Interviewer: The target is an HTH hxlR-type domain-containing protein from Bacteroidota: MEHSENDTTMQECPGQLSLLMVRDIMQLLSGRWKMQIVVFLLNNGTTRFMDLQRGVSGISARVLSKDLQELEQSQLVLRKAKDPKLSIVDYELTSNGRDLEPVIKTMAAWGTNYFNK

The starting nanobody, numbered sequentially along its chain, is: EVQLLESGGGEVQPGGSLRLSCAASGFTVGNGDMSWYRQAPGKQREWVSTILWDGSTYYAESVKGRFTISRDNAKNTLYLQMSSLRAEDTAVYYCAKQPAFIEDPSESDAVYWGQGTLVTVKP

Predicted structure:
């Protein structure tokens, strides 16, 4: 009875839609640093650029700036100009970005098992 | 912006019950690890309970069997059901969002905190 109203196209194309979604996810979080930036912001909340660079060990300012711009364009990170006169800029996750937490935790759990044998 | 807003505190007789609520915005409650803490007058803030993103629950020994942590993802709300309340439970209760990777809730610094709600158990 309750099943009949839920007739969407998504329920009838699982395989091809799933492959496209995996590709889109990979493009969204591509590169060495974006996942690490997201994890740092999950653990620390709103963070200034220089503190984020210090916290994501090994990232250059140029790469951090590029990756933050891409994360902002993807609506995962919000850039907040706290004081434009002092060039103080904060970054934080959006709600969409924060909803990655269980995805990242599941990946970490898998990796713990995989790499520890 | 993340906000955590506690409610449900008040005065209660010993042996009574209260249900605390924490309305969350800016993230989905069920996607993170959520805790309750409390601070009695003149004491350090202490951990009370945690619910993990996978639904696992943990309690401080002092509240086991009397308090129940839960959540309602549709309302984006965390709860603490308190029963068999004692004078020692008098405190300001805080809702907290834990970091993504915690090993010991009693040792963790939470990322976001509520403003607290006062629970008073009358003598």
């Amino acid at each position: 009875m309750e099943h009949s109203e839920n007739d969407t196209t998504m329920q009838e194309c699982p395989g091809q839609l799933s492959l496209l979604m995996v590709r889109d996810i990979m493009q969204l979080l591509s590169g060495r640093w974006k996942m690490q930036i997201v994890v740092f912001l999950l653990n620390n909340g709103t963070t200034r650029f220089m503190d984020l660079q210090r916290g994501v060990s090994g990232i250059s300012a140029r790469v951090l700036s590029k990756d933050l711009q891409e994360l902002e364009q993807s609506q995962l990170v919000l850039r907040k100009a706290k004081d434009p006169k002092l060039s103080i800029v904060d970054y934080e996750l959006t709600s969409n970005g924060r909803d990655l937490e269980p995805v990242i935790k599941t990946m970490a759990a898998w990796g713990t098992n995989y790499f520890n044998k | 912006e993340v906000q955590l807003l506690e409610s449900g505190g008040g005065e209660v007789q010993p042996g009574g019950s209260l249900r605390l609520s924490c309305a969350a915005s800016g993230f989905t409650v069920g996607n993170g690890d959520m805790s309750w803490y409390r601070q009695a007058p003149g004491k350090q803030r202490e951990w009370v309970s945690t619910i993990l993103w996978d639904g696992s629950t943990y309690y401080a020994e002092s509240v086991k069997g009397r308090f129940t942590i839960s959540r309602d993802n549709a309302k984006n709300t965390l709860y603490l059901q308190m029963s068999s309340l004692r004078a020692e439970d008098t405190a300001v209760y805080y809702c907290a969002k834990q970091p993504a990777f915690i090993e010991d809730p009693s040792e963790s610094d939470a990322v976001y905190w509520g403003q607290g709600t006062l629970v008073t158990v009358k003598p």

Designer: All structures and binding outcomes here are predictions, with no experiment behind them.

Interviewer: What does F27K do in the binder's CDR1 loop?

Designer: It is predicted to boost binding, and this candidate becomes the reference. The phenylalanine rests against target R98, whereas the lysine only grazes target D99. Binder G26 and T28 lose hydrogen bonds to those residues, while the backbone of binder E1 gains one to target E92. This trade doesn't clearly explain the gain.

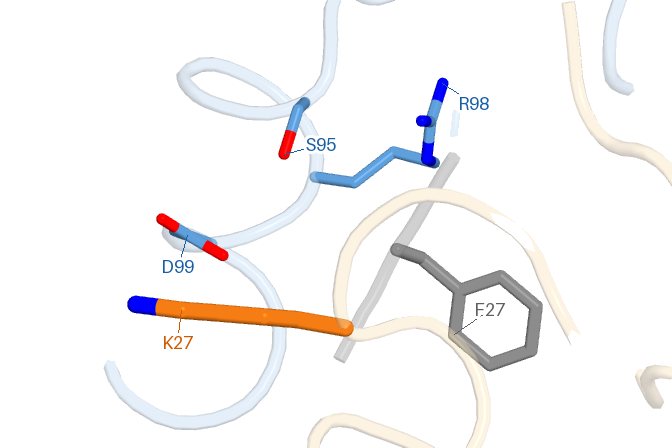
F27K, with the old side chain gray, the new one orange, and target S95, R98 and D99 blue. Each close-up shows one of several predicted models, with close polar atoms joined by dashes; only those that persist from model to model count as bonds in the text.

Interviewer: With K27 in place, what about Y112F in CDR3?

Designer: Predicted affinity is lower, so the reference stays. The tyrosine lies against target G45, and without its hydroxyl the binder has no reliable placement. The contacts don't show why.

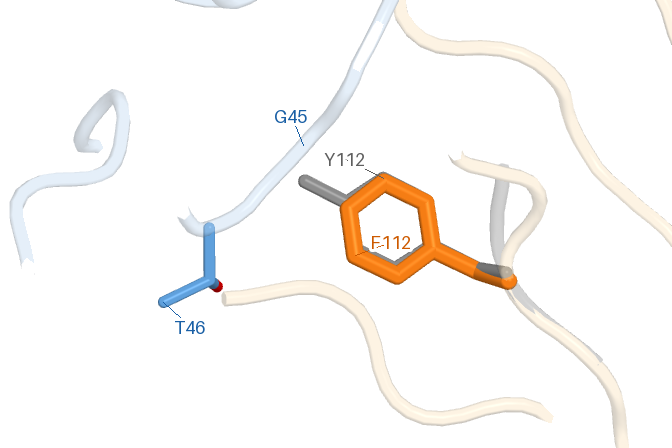
Y112F overlaid on the reference pose, near target G45 and T46.

Interviewer: And A100K+F101V, also in CDR3?

Designer: The predicted effect is strongly negative. Binder A100 touches target L42 and E101, while binder F101 sits among target V39, I104, K105 and A108. The candidate finds no convincing pose. Crowding by a long, charged lysine, loss of the aromatic ring, or both could be responsible.

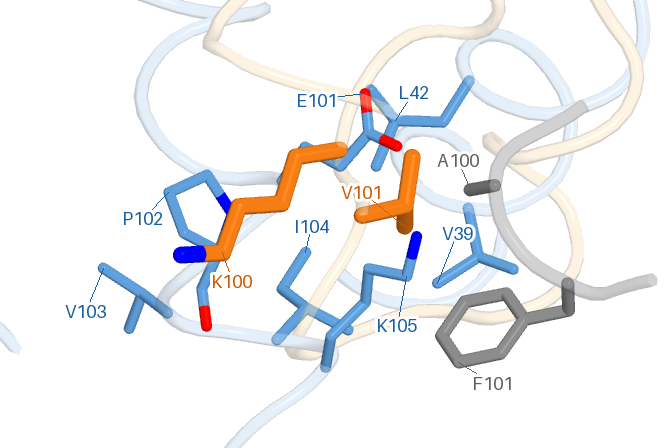
A100K+F101V overlaid on the reference pose, with target V39, L42, E101, I104 and K105.

Interviewer: How does F101W fare?

Designer: Predicted affinity decreases sharply. The phenylalanine's contacts with the target helices give way to an uncertain binding mode. Tryptophan is also aromatic, but its double ring is probably the wrong shape for this largely nonpolar patch.

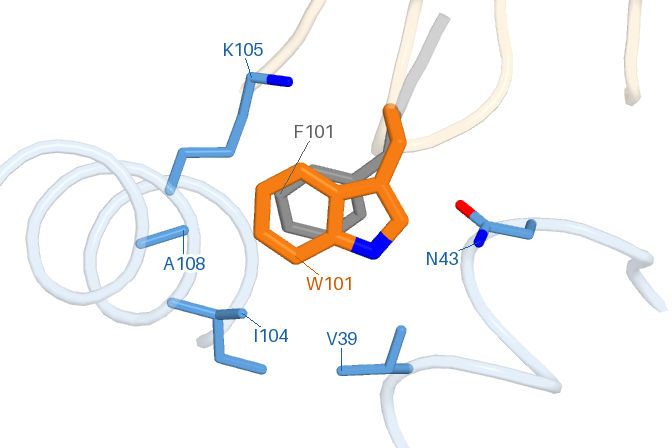
F101W beside target V39, N43, I104, K105 and A108.

Interviewer: What happens with G26Y+Y112F?

Designer: Predicted affinity is about unchanged, and neither mutation is kept. In CDR1, Y26 reaches target S95 where glycine has no lasting contact, but F112 only brushes target G45. Binder E1 loses its bond to target E92, and binder V111 leaves target N44. Since Y112F alone is unfavorable, G26Y seems to compensate.

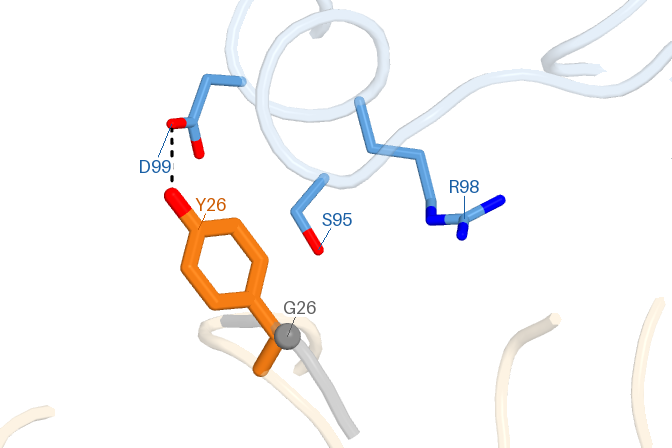
G26Y with target S95, R98 and D99.

Interviewer: And the pairing A100V+Y112F?

Designer: Predicted affinity increases, and both mutations join K27 in the reference. V100 keeps alanine's contacts, including backbone hydrogen bonds to target N43 and K105, and adds packing against target V39, N43 and K105. F112 meets target N43 as well as G45. Binder N31 gains a hydrogen bond to the backbone of target R98, though binder E1, V2 and F101 give up some contact.

Only the valine distinguishes this candidate from Y112F alone, so it appears to drive the gain, plausibly by filling space that alanine leaves empty. Whether F112 helps alongside it is unresolved.

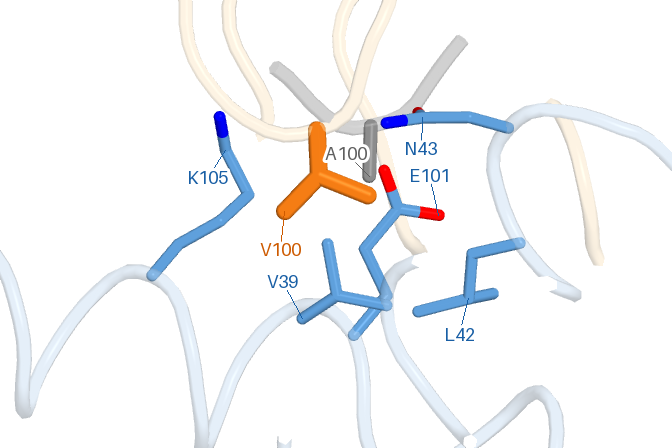
A100V among target V39, L42, N43, E101 and K105.

Interviewer: What does V100L do from there?

Designer: It is predicted to diminish binding greatly. Valine nestles between target V39, L42, N43, E101 and K105, but the leucine candidate cannot be placed with confidence. Both side chains are hydrophobic, so leucine's extra reach or different branching is the likely problem.

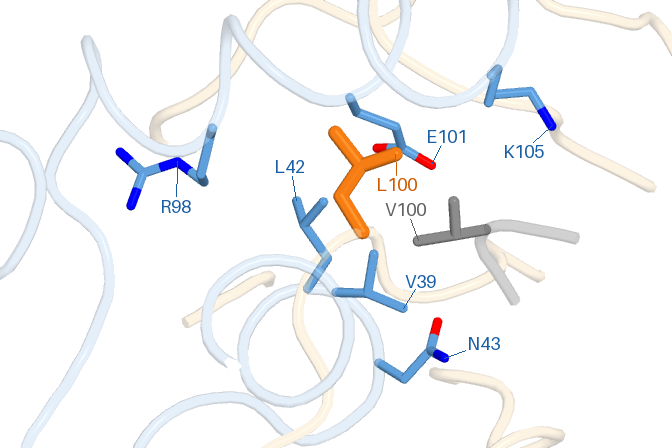
V100L overlaid on the reference pose, with target V39, L42, N43, E101 and K105.

Interviewer: What about F101I?

Designer: Predicted affinity is much lower. Phenylalanine spans target V39, I104 and A108, while isoleucine reaches only A108. The binder shifts, and its V100 loses touch with target V39 and K105. A flat ring apparently seats this loop in a way that a branched aliphatic chain cannot.

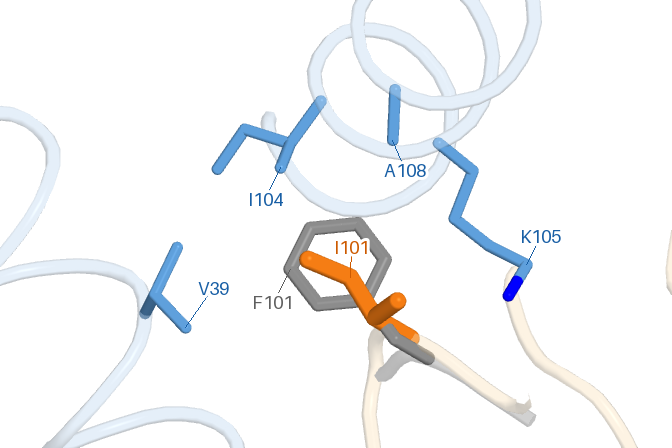
F101I with target V39, I104, K105 and A108.

Interviewer: How does G32I+D33E in CDR1 compare?

Designer: Its predicted effect is heavily negative. In the reference, binder G32 skims target E101 and binder D33 forms a salt bridge with target K105. No dependable pose emerges for the candidate. Isoleucine may crowd the interface, or the longer glutamate may misplace the charge; the pair doesn't separate these possibilities.

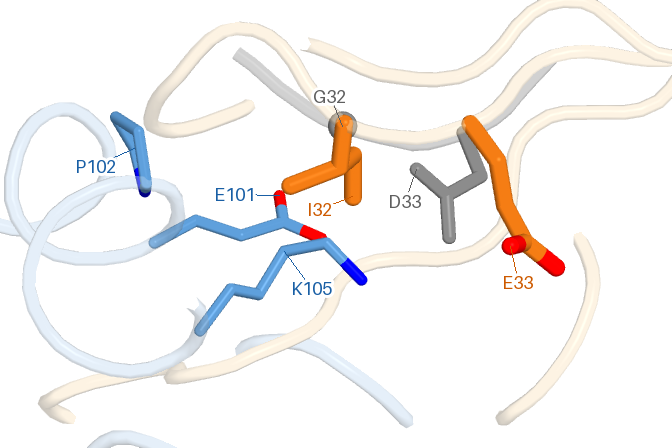
G32I+D33E overlaid on the reference pose, near target E101, P102 and K105.

Interviewer: And N31V+K97V, across CDR1 and CDR3?

Designer: Predicted affinity decreases steeply. Binder N31 hydrogen-bonds to target D99 and the R98 backbone and leans on target P102, while binder K97 forms a salt bridge with target E101. Valine side chains can supply none of those polar interactions, which may be why the pose becomes uncertain. Either mutation could be to blame.

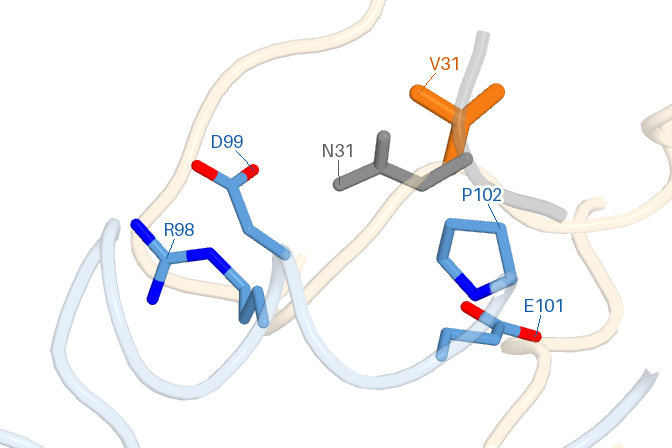
N31V overlaid on the reference pose, with target R98, D99, E101 and P102.

Interviewer: What comes of V100G+V111S?

Designer: This pair is predicted to diminish binding severely, and it leaves no well-defined complex. Glycine removes the side chain fitted against target V39 and L42 and makes CDR3 more flexible. Binder V111 has only a glancing contact with target N43, so I suspect position 100, although the mutations aren't tested separately.

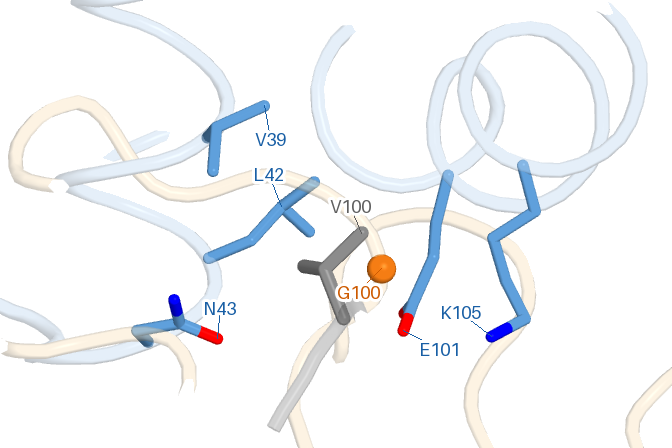
V100G overlaid on the reference pose, among target V39, L42, N43, E101 and K105.

Interviewer: What about K97L by itself?

Designer: Predicted affinity is far lower. Leucine retains a sizeable hydrocarbon chain but lacks the positive charge that pairs with target E101, and the binder no longer settles into a clear position. As a single mutation, it points to that salt bridge as an anchor.

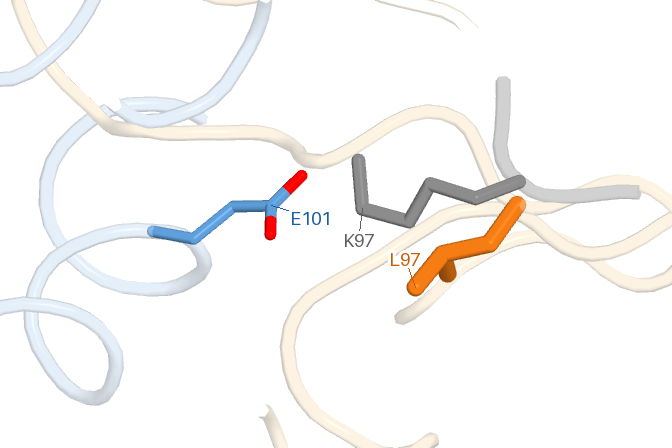
K97L overlaid on the reference pose, beside target E101.

Interviewer: How does N31G+F101Y turn out?

Designer: The predicted effect is very negative, with no trustworthy pose. Glycine removes the amide that bonds to target R98 and D99. Tyrosine adds a hydroxyl to the ring facing target V39, I104 and A108, where burying a polar group could be costly. Their separate shares are unknown.

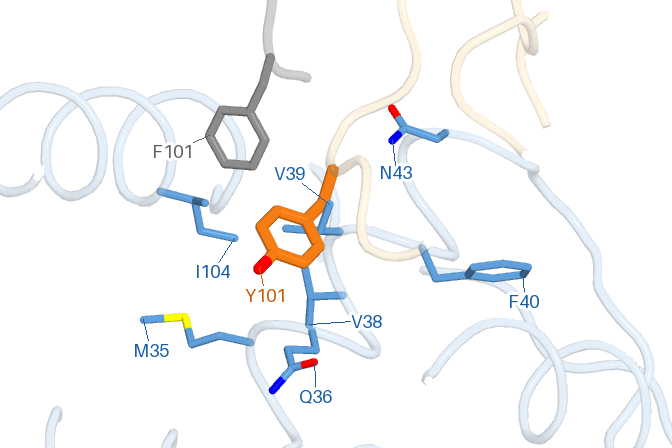
F101Y overlaid on the reference pose, near target M35, Q36, V39, N43 and I104.

Interviewer: And K97V+F112Y?

Designer: Predicted affinity decreases by a wide margin. The candidate gives up the lysine facing target E101 and restores tyrosine where F112 meets target N43 and G45, and its placement is unresolved. This fits the other candidates lacking K97, though the tyrosine may contribute too.

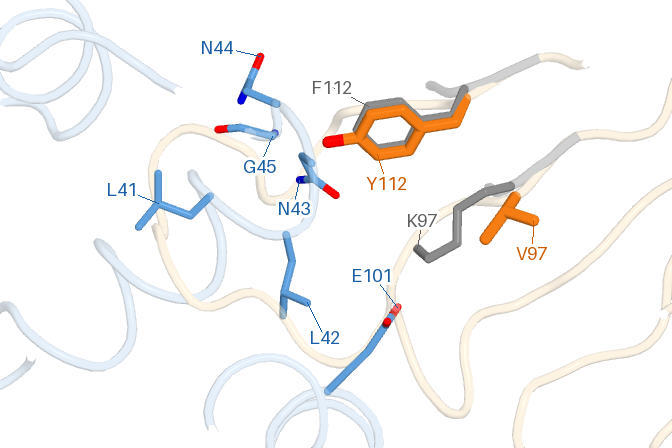
K97V+F112Y overlaid on the reference pose, with target N43, N44, G45 and E101.

Interviewer: What does G26Y do on its own?

Designer: The predicted effect is positive, so Y26 enters the reference alongside K27, V100 and F112. Glycine makes no consistent contact, whereas tyrosine lies against target R98. Aromatic rings pack well against arginine, and that added surface may explain the gain. In the earlier pairing the ring meets target S95, so its partner seems to depend on the rest of the binder.

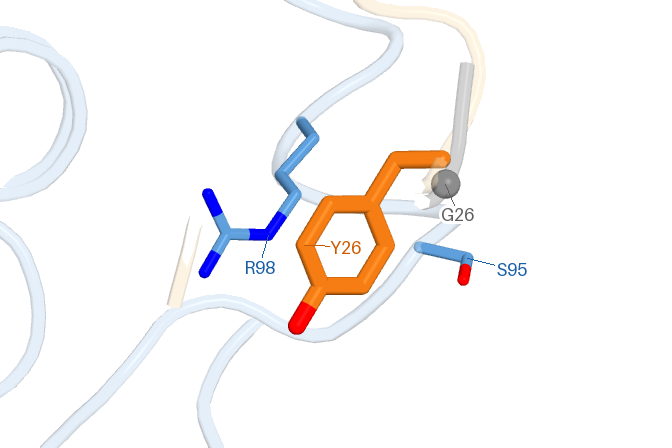
G26Y beside target S95 and R98.

Interviewer: With Y26 included, what about G32R?

Designer: It is predicted to diminish binding substantially. Where glycine hardly reaches target E101, arginine forms a salt bridge with it, touches target P102 and hydrogen-bonds to the backbone of target R98. However, binder N31 loses its bond to target D99, and W53 in CDR2 loses contact with target P102. The arginine seems to displace interactions worth more than those it adds.

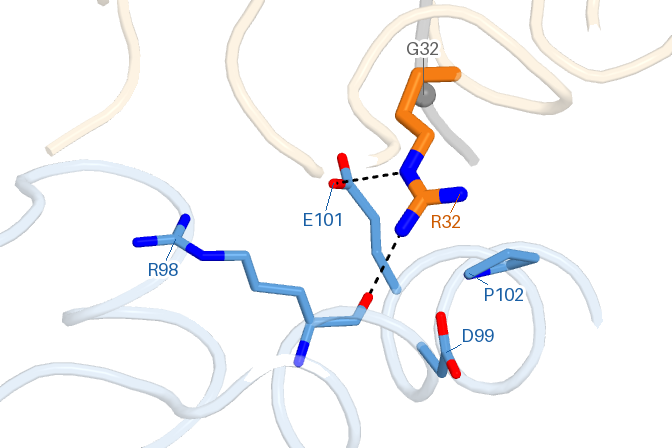
G32R with target R98, D99, E101 and P102.

Interviewer: And E107A in CDR3?

Designer: The predicted effect is roughly neutral, and the reference keeps E107. Neither glutamate nor alanine has a persistent contact with the target, which probably explains why removing the charge matters little.

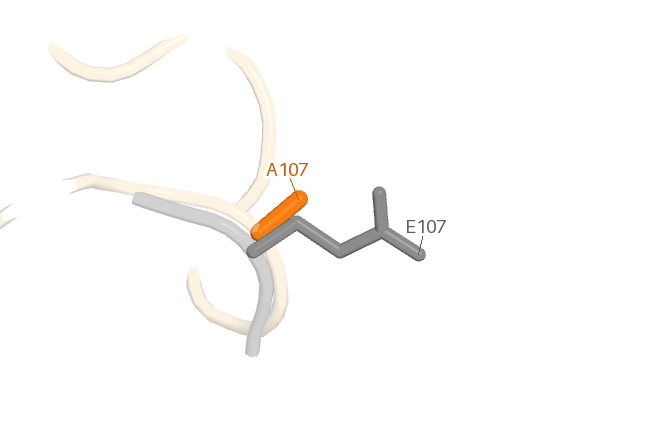
E107A, with no target residue close enough to draw.

Interviewer: Which design is best overall?

Designer: The one carrying G26Y+F27K+A100V+Y112F, whose predicted affinity is much higher than the starting nanobody's and whose modelled interface is confident. Its sequence is: EVQLLESGGGEVQPGGSLRLSCAASYKTVGNGDMSWYRQAPGKQREWVSTILWDGSTYYAESVKGRFTISRDNAKNTLYLQMSSLRAEDTAVYYCAKQPVFIEDPSESDAVFWGQGTLVTVKP

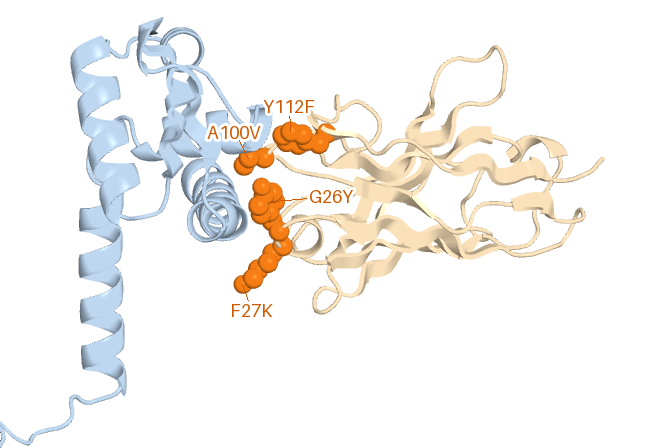
The final complex, with the target pale blue, the binder pale orange and side chains that differ from the start as orange spheres.

Interviewer: What does this target want from a binder?

Designer: The predictions favor a closely fitted hydrophobic pair in CDR3: a compact valine at 100 against target V39 and L42, and phenylalanine at 101 across target V39, I104 and A108. Around it they favor complementary charges, with binder K97 facing target E101, binder D33 facing target K105 and, in the final model, binder K27 forming a salt bridge with target D99. The amide of binder N31 bonds to target R98 and D99. Aromatic binder residues complete the surface, with Y26 on target R98, W53 on target P102 and K105, and F112 on target N43, although Y112F is unfavorable alone.

They disfavor leucine at binder position 100, tryptophan or isoleucine at 101, losing the charge at 97, and arginine in place of the small G32. Mutations at binder N31 and D33 also look risky, though that evidence comes only from pairs. Added bulk is favored where it appears to fill a gap or extend the edge of the interface while leaving the central contacts in place.